Biochemist: Which surface does this nanobody cover on its target, the cell filamentation protein Fic from Corynebacterium?

The target sequence is: MTPEQLLLVAREFCAQHKVTVTNFGALVAAASLSTAKMEGIAIHGNRVQAARAMRDLLVAYPALNAHNDAFATVCARVYMEIEDRLSLR

The starting nanobody is: QVQLVESGGGLVQAGGSLRLSCTASGYTARIFLTAWYRQAPGKERELVAAIILDDSTDYADSVKGRFTISRDNTKNTVSLQMDSLKPEDTAVYYCNARAVDLTTPEVYKFWGQGTQVTVSS

Backbone model:
Amino acid sequence: MTPEQLLLVAREFCAQHKVTVTNFGALVAAASLSTAKMEGIAIHGNRVQAARAMRDLLVAYPALNAHNDAFATVCARVYMEIEDRLSLR
Amino acid sequence: QVQLVESGGGLVQAGGSLRLSCTASGYTARIFLTAWYRQAPGKERELVAAIILDDSTDYADSVKGRFTISRDNTKNTVSLQMDSLKPEDTAVYYCNARAVDLTTPEVYKFWGQGTQVTVSS
């Protein structure tokens, strides 16, 4: 998931919830985490772990002035569906 | 609930063109991914093309350079322009949309009914 995709999700979420982005660095960090390798090995089938790590990062390191738990869940679920676009389920 | 209406399928000679359209209607969930899949008789359904909320696109190798996916947000329509059609492109084409409710949050997947594309040699 790119920083640009995550920023678009944040803008939509903020408009809906009447909140603002107060920490763009958290958004960039979360996007970067979603594409990171661990221990130099690609983590096959670990998109669930990447989604969980993204959620946990955004909870611990908030990007918004409010509703960060809900925002983190939205980001993780959107990430999962973008990564699963080859799925027919 | 989002409803998807597909159109533009039909019969065409090899080398010809068709344009498929997928129009979303209904309420409230934010579509963040729209894709076209196809299924030929006796084969698995496969991804053809996808468009993401930032207009980034992804194509199956077999259609790159011939097919173009695009989005018109003013009409809630995603289109697949299919050029240089081959008999191997004969399939039922399905529109799929993935949407998020930003409040619950819930993710939803919607499928169209499918539209037949037949390419004669």

Structural biologist: It covers helices from both ends of the Fic chain, where hydrophobic side chains lie among charged and polar ones, and reaches the C-terminal tail. All structures and binding outcomes here are computer predictions, not measurements. Numbering is sequential along each chain and follows no antibody scheme.

Biochemist: What happens with arginine in place of Asp58 in the binder's CDR2, plus glutamine in place of Thr103 in CDR3?

Structural biologist: The calculation disfavors the pair, so the starting design remains the parent, the best so far. Position 58 trades a salt bridge with target Arg85 for contact with Leu86, and position 103 loosens against target Gln16. Either change could be responsible.

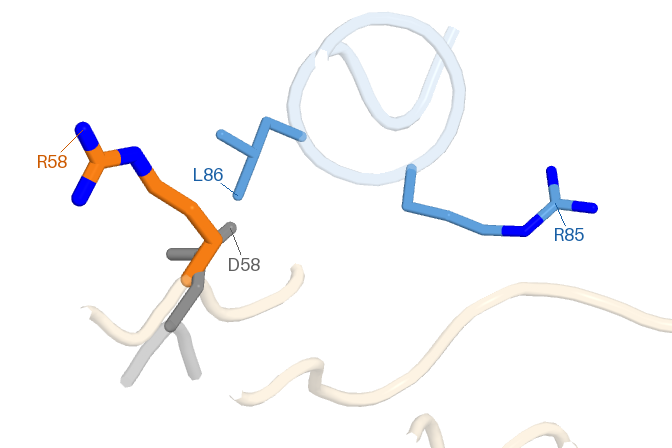
Arginine in place of binder Asp58 near target Arg85 and Leu86, with the old side chain gray, the new orange and the target blue. Each close-up shows one of several predicted models, with close polar atoms joined by dashes; only those that persist from model to model count as bonds in the text.

Biochemist: And alanine in place of Ile52, in CDR2?

Structural biologist: That is strongly disfavored. Ile52 rests against target Gln5 and Ile82, and a methyl group probably cannot fill that space. No reliable binding arrangement emerges, so the new contacts are unknown.

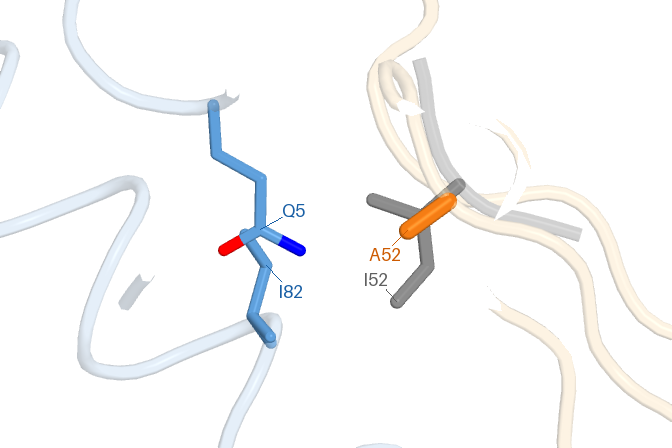
Alanine in place of binder Ile52, with target Gln5 and Ile82.

Biochemist: What about tyrosine in place of Leu102, in CDR3?

Structural biologist: The calculation has no real preference, and leucine stays. Both side chains touch target Glu12, Gln16 and Val74, while the backbone hydrogen-bonds to His17. The ring also reaches target Phe13, without evident benefit.

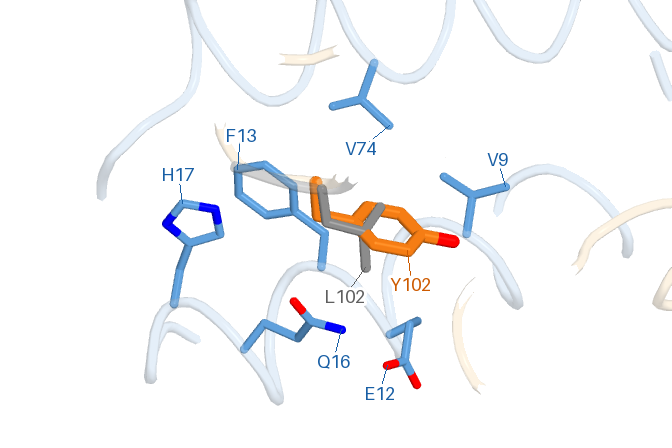
Tyrosine in place of binder Leu102, with target Glu12, Phe13, Gln16, His17 and Val74.

Biochemist: How does threonine in place of Asp54 fare, in CDR2?

Structural biologist: It is disfavored. Aspartate lies against target Gln5, whereas threonine meets Leu8 instead. A carboxylate may be the better partner for that glutamine's amide.

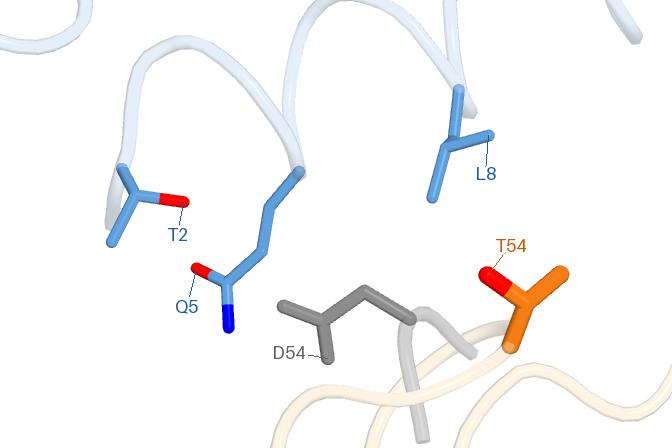
Threonine in place of binder Asp54, with target Thr2, Gln5 and Leu8.

Biochemist: And isoleucine in place of Val107, in CDR3?

Structural biologist: The calculation favors it, and this design becomes the parent. Like valine, isoleucine lies against target Arg77 and Glu81, whose carbon stems offer a packing surface. Elsewhere, binder Arg30 gains a hydrogen bond to target Gln16, but the local contacts don't explain the improvement.

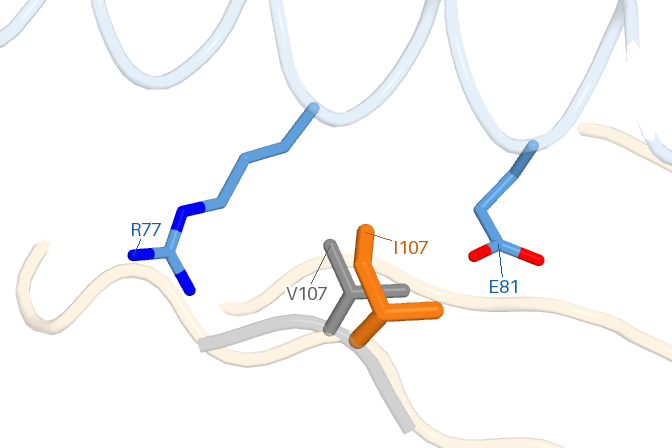
Isoleucine in place of binder Val107, with target Arg77 and Glu81.

Biochemist: What does threonine in place of that Ile107 do?

Structural biologist: It comes out about level, so isoleucine is kept. Threonine also branches at its beta carbon and touches the same two target residues. Since it is polar, hydrophobicity alone seems not to govern this position.

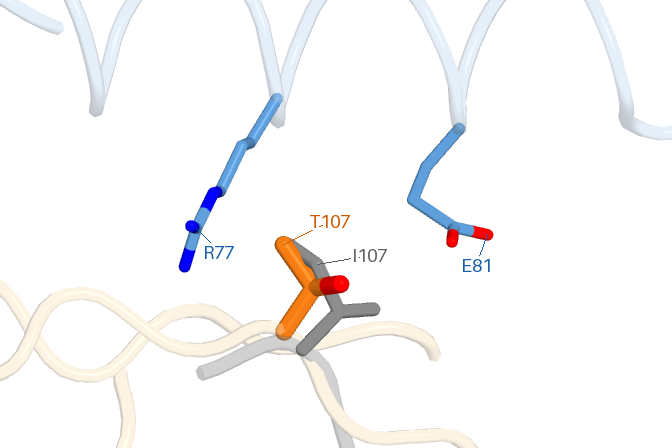
Threonine in place of binder Ile107, with target Arg77 and Glu81.

Biochemist: What about isoleucine in place of Asp58?

Structural biologist: This change is favored and carried forward. The salt bridge to target Arg85 goes, and isoleucine only grazes Ile82 and Leu88. However, binder Leu33 now meets target Leu88, binder Tyr37 hydrogen-bonds to that residue's backbone, and binder Arg98 gains a hydrogen bond to target Ser87. The benefit may come from a better-seated target tail.

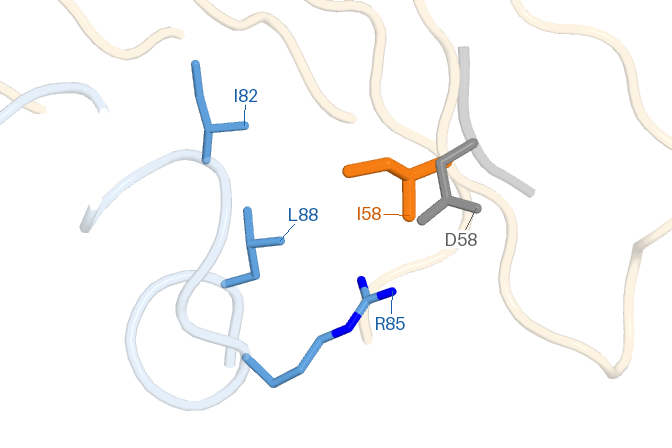
Isoleucine in place of binder Asp58, with target Ile82, Arg85 and Leu88.

Biochemist: And tryptophan in place of Asp54?

Structural biologist: The calculation disfavors it heavily. In the parent, aspartate hydrogen-bonds to target Thr2 and Gln5, despite the like charge of Glu4 nearby. Tryptophan gives up those bonds for contact with target Leu8, and the binder shifts, suggesting that the bulky ring fits this polar spot poorly.

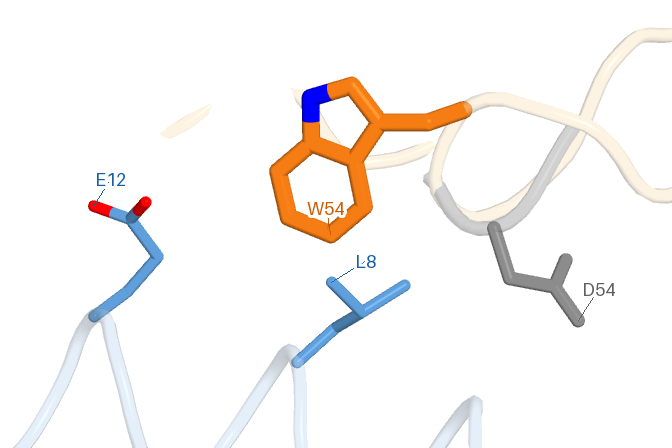
Tryptophan in place of binder Asp54, with target Leu8 and Glu12 and the old binder overlaid on the new pose.

Biochemist: How about tyrosine in place of Ile58, together with leucine in place of Ile107?

Structural biologist: That design is strongly disfavored. The parent's isoleucines sit by the target's tail and its Arg77 and Glu81, respectively, but the new complex cannot be placed with confidence. Both changes remove beta branching, though neither can be blamed separately.

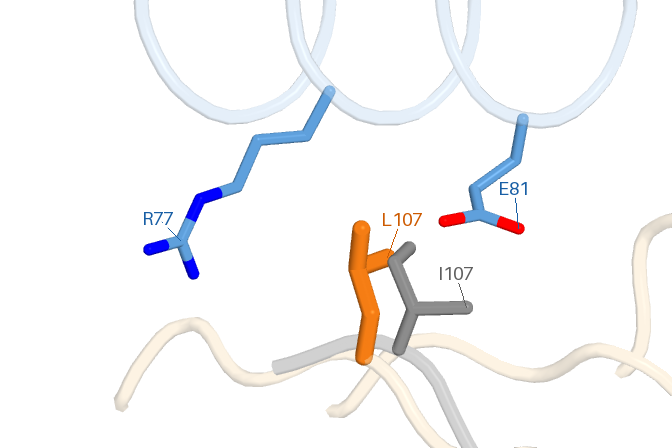
Leucine in place of binder Ile107, with target Arg77 and Glu81.

Biochemist: What comes of asparagine in place of Ser56, in CDR2?

Structural biologist: It is disfavored by a wide margin. Either residue only brushes target Gln5, but binder Ile52, Leu53 and Asp54 lose contacts with target Gln5, Leu8 and Thr2, respectively. The small serine may help the loop sit properly.

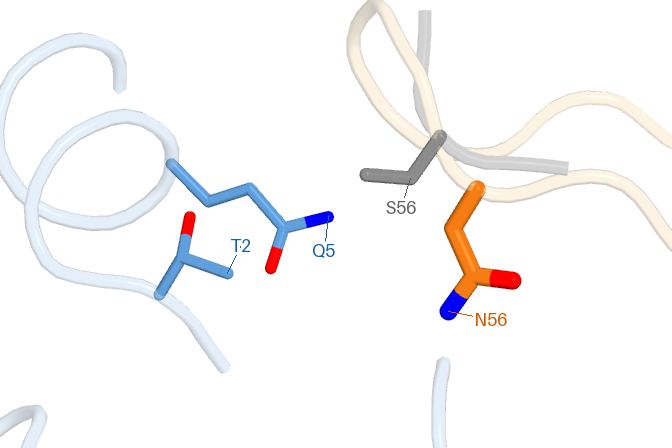
Asparagine in place of binder Ser56, with target Thr2 and Gln5.

Biochemist: And tryptophan in place of Arg30 in CDR1, with phenylalanine in place of Leu53 in CDR2?

Structural biologist: The calculation favors the pair, and both enter the parent. Position 30 gives up a salt bridge to target Glu12 and a hydrogen bond to Gln16, and now lies against Val9 and Glu12. At 53, leucine touches only target Leu8, while phenylalanine also reaches Gln5, Val9 and Val78. The rings plausibly cover more hydrophobic surface, though their shares of the gain are unknown.

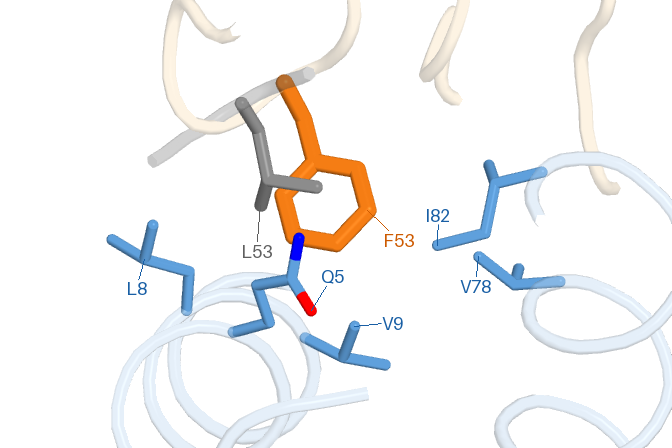
Phenylalanine in place of binder Leu53, with target Gln5, Leu8, Val9 and Val78.

Biochemist: Within CDR1, what about tyrosine in place of Phe32 and valine in place of Leu33?

Structural biologist: Together they are disfavored. Tyrosine gains a hydrogen bond to target Glu81 but loses phenylalanine's contacts with Val78 and Ile82, and the shorter valine scarcely reaches target Leu88. Binder Arg98 also loses its salt bridge to Glu81. One new bond apparently cannot repay those losses.

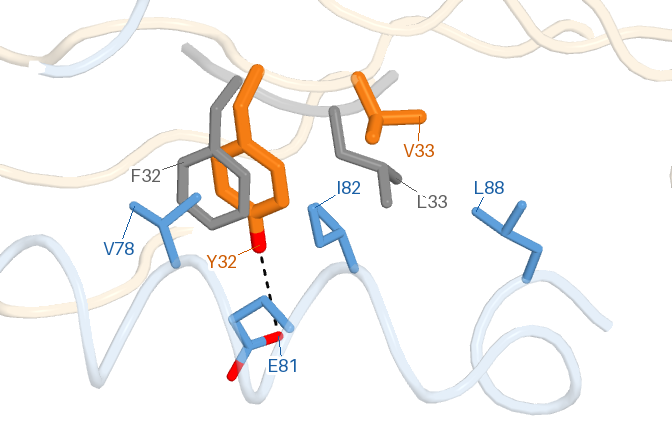
Tyrosine and valine in place of binder Phe32 and Leu33, with target Val78, Glu81, Ile82 and Leu88.

Biochemist: How does lysine in place of Phe53 fare?

Structural biologist: The calculation disfavors it. Of the ring's target partners, lysine keeps only Leu8. A flexible, charged side chain is probably a poor match for the patch around Val9 and Val78.

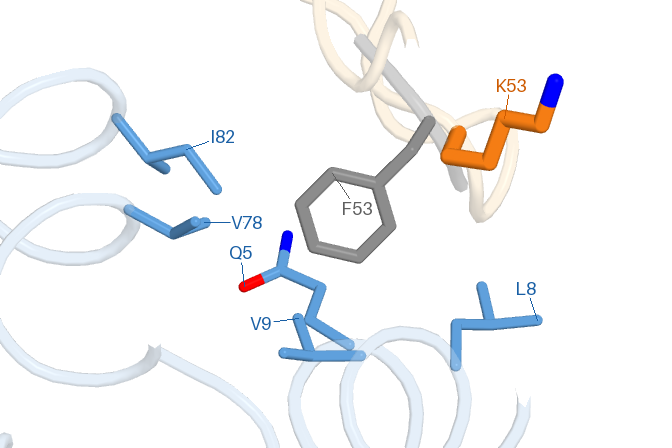
Lysine in place of binder Phe53, with target Gln5, Leu8, Val9 and Val78.

Biochemist: And glycine in place of Phe53?

Structural biologist: That is disfavored too. With no side chain, it hardly touches even target Leu8. Binder Trp30 picks up contact there, but seemingly cannot replace a ring spanning both helices.

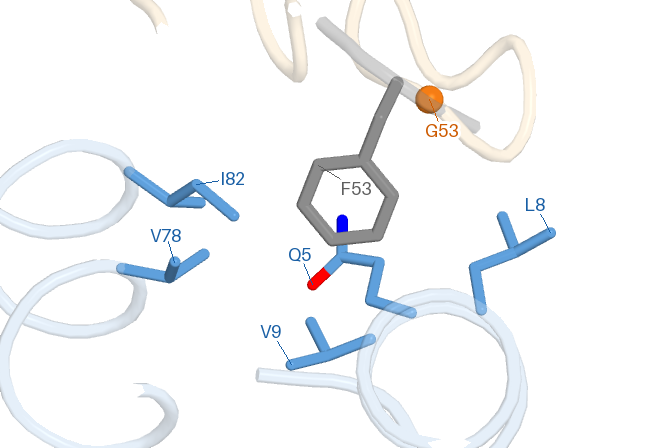
Glycine in place of binder Phe53, with target Gln5, Leu8, Val9 and Val78.

Biochemist: What about phenylalanine in place of Leu102?

Structural biologist: It is neither favored nor disfavored, and leucine remains. Both contact target Glu12, Phe13, Gln16 and Val74 and keep the backbone bond to His17. As with tyrosine, the site seems to accept a ring without rewarding it.

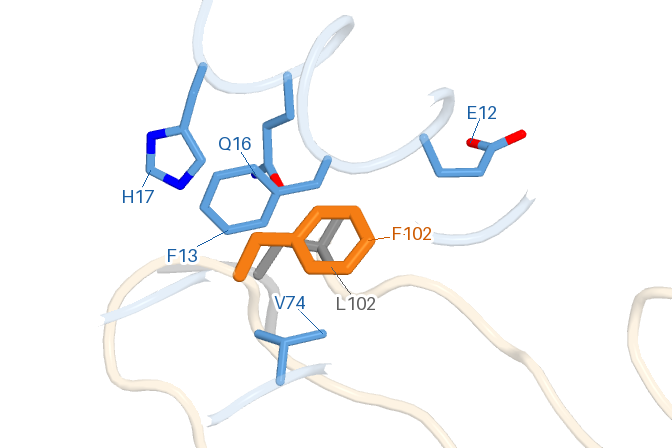
Phenylalanine in place of binder Leu102, with target Glu12, Phe13, Gln16, His17 and Val74.

Biochemist: And leucine in place of Ala29, in CDR1?

Structural biologist: The result is essentially unchanged, so alanine stays. Neither residue makes lasting contact with the target, so the extra carbons presumably have nothing to cover.

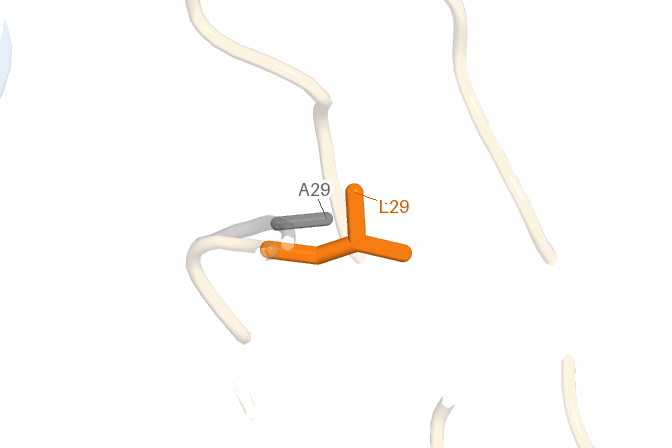
Leucine in place of binder Ala29, with no target residue near enough to show.

Biochemist: What happens with asparagine in place of Trp30?

Structural biologist: The calculation strongly disfavors it. Tryptophan's contacts with target Val9 and Glu12 vanish, and asparagine finds no stable partner. Farther off, binder Phe32 loses target Ile82, and binder Leu33 and Tyr37 lose contacts with target Leu88. The large ring may help position the whole interface.

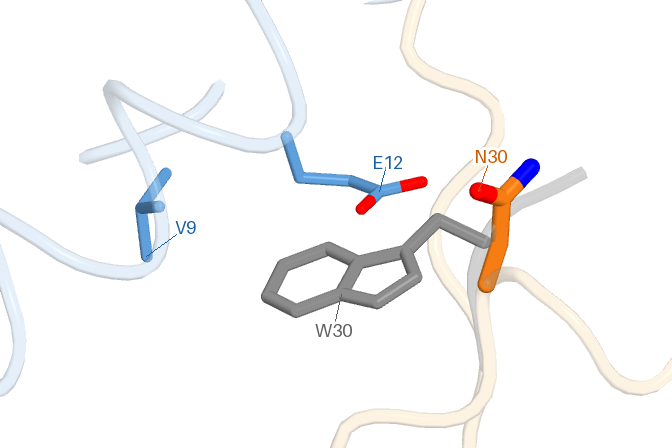
Asparagine in place of binder Trp30, with target Val9 and Glu12.

Biochemist: And tyrosine in place of Pro105, in CDR3?

Structural biologist: It roughly ties with the parent, which keeps proline. Tyrosine exchanges target Thr73 for His17 and Ala70, retaining Val74 and the backbone hydrogen bond to Arg77. Binder Phe53 and Leu102 lose some packing, which may offset the longer reach.

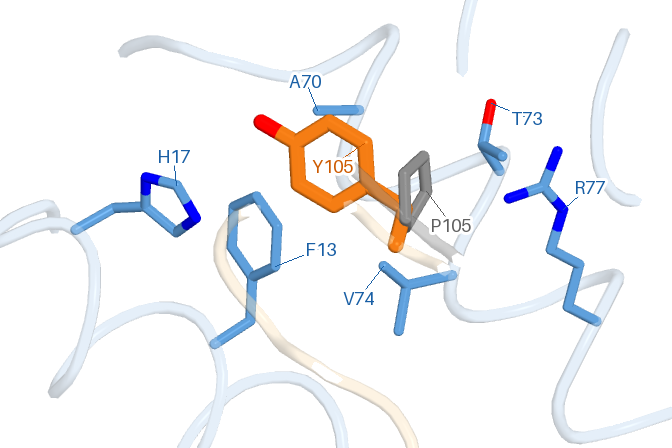
Tyrosine in place of binder Pro105, with target His17, Ala70, Thr73, Val74 and Arg77.

Biochemist: Which design comes out best overall?

Structural biologist: The one carrying tryptophan in place of Arg30, phenylalanine in place of Leu53, and isoleucine in place of both Asp58 and Val107. The calculation strongly favors it over the start, and its interface is predicted with confidence.

Its sequence is: QVQLVESGGGLVQAGGSLRLSCTASGYTAWIFLTAWYRQAPGKERELVAAIIFDDSTIYADSVKGRFTISRDNTKNTVSLQMDSLKPEDTAVYYCNARAVDLTTPEIYKFWGQGTQVTVSS

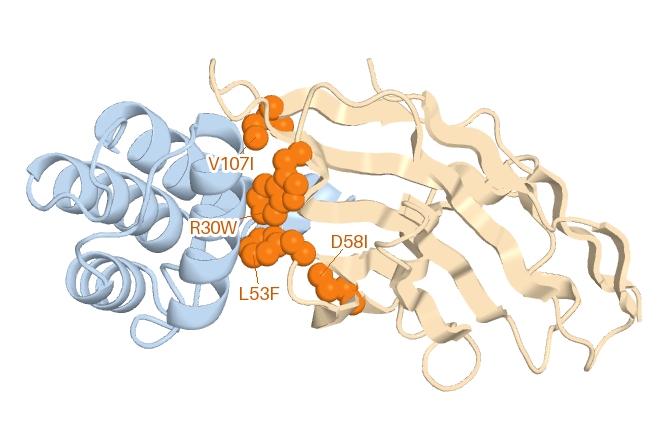
The whole final complex, with the target pale blue, the binder pale orange and side chains that differ from the start as orange spheres.

Biochemist: So what does this target want from a binder?

Structural biologist: The predictions favor aromatic cover for its hydrophobic patch: binder Trp30 over target Val9, Phe53 across Leu8, Val9 and Val78, and Phe32 against Val78 and Ile82. Polar contacts border that core, with binder Asp54 bonding to target Gln5, and binder Arg98 and Lys109 pairing with target Glu81. Binder Leu33 and the framework's Tyr37 hold target Leu88, apparently helped by isoleucine at 58, which is preferred to the salt-bridging aspartate.

Parts of CDR3 allow more freedom. Position 102 takes leucine, phenylalanine or tyrosine, and 105 takes proline or tyrosine, with their backbone hydrogen bonds intact. At 107, isoleucine is favored over valine, with threonine about level with isoleucine.

The predictions argue against replacing the rings at 30 and 53 with small or polar residues, trimming Ile52 to alanine, or enlarging Asp54 or Ser56. Even a CDR2 residue that hardly meets the target can matter, probably through the contacts its neighbors make.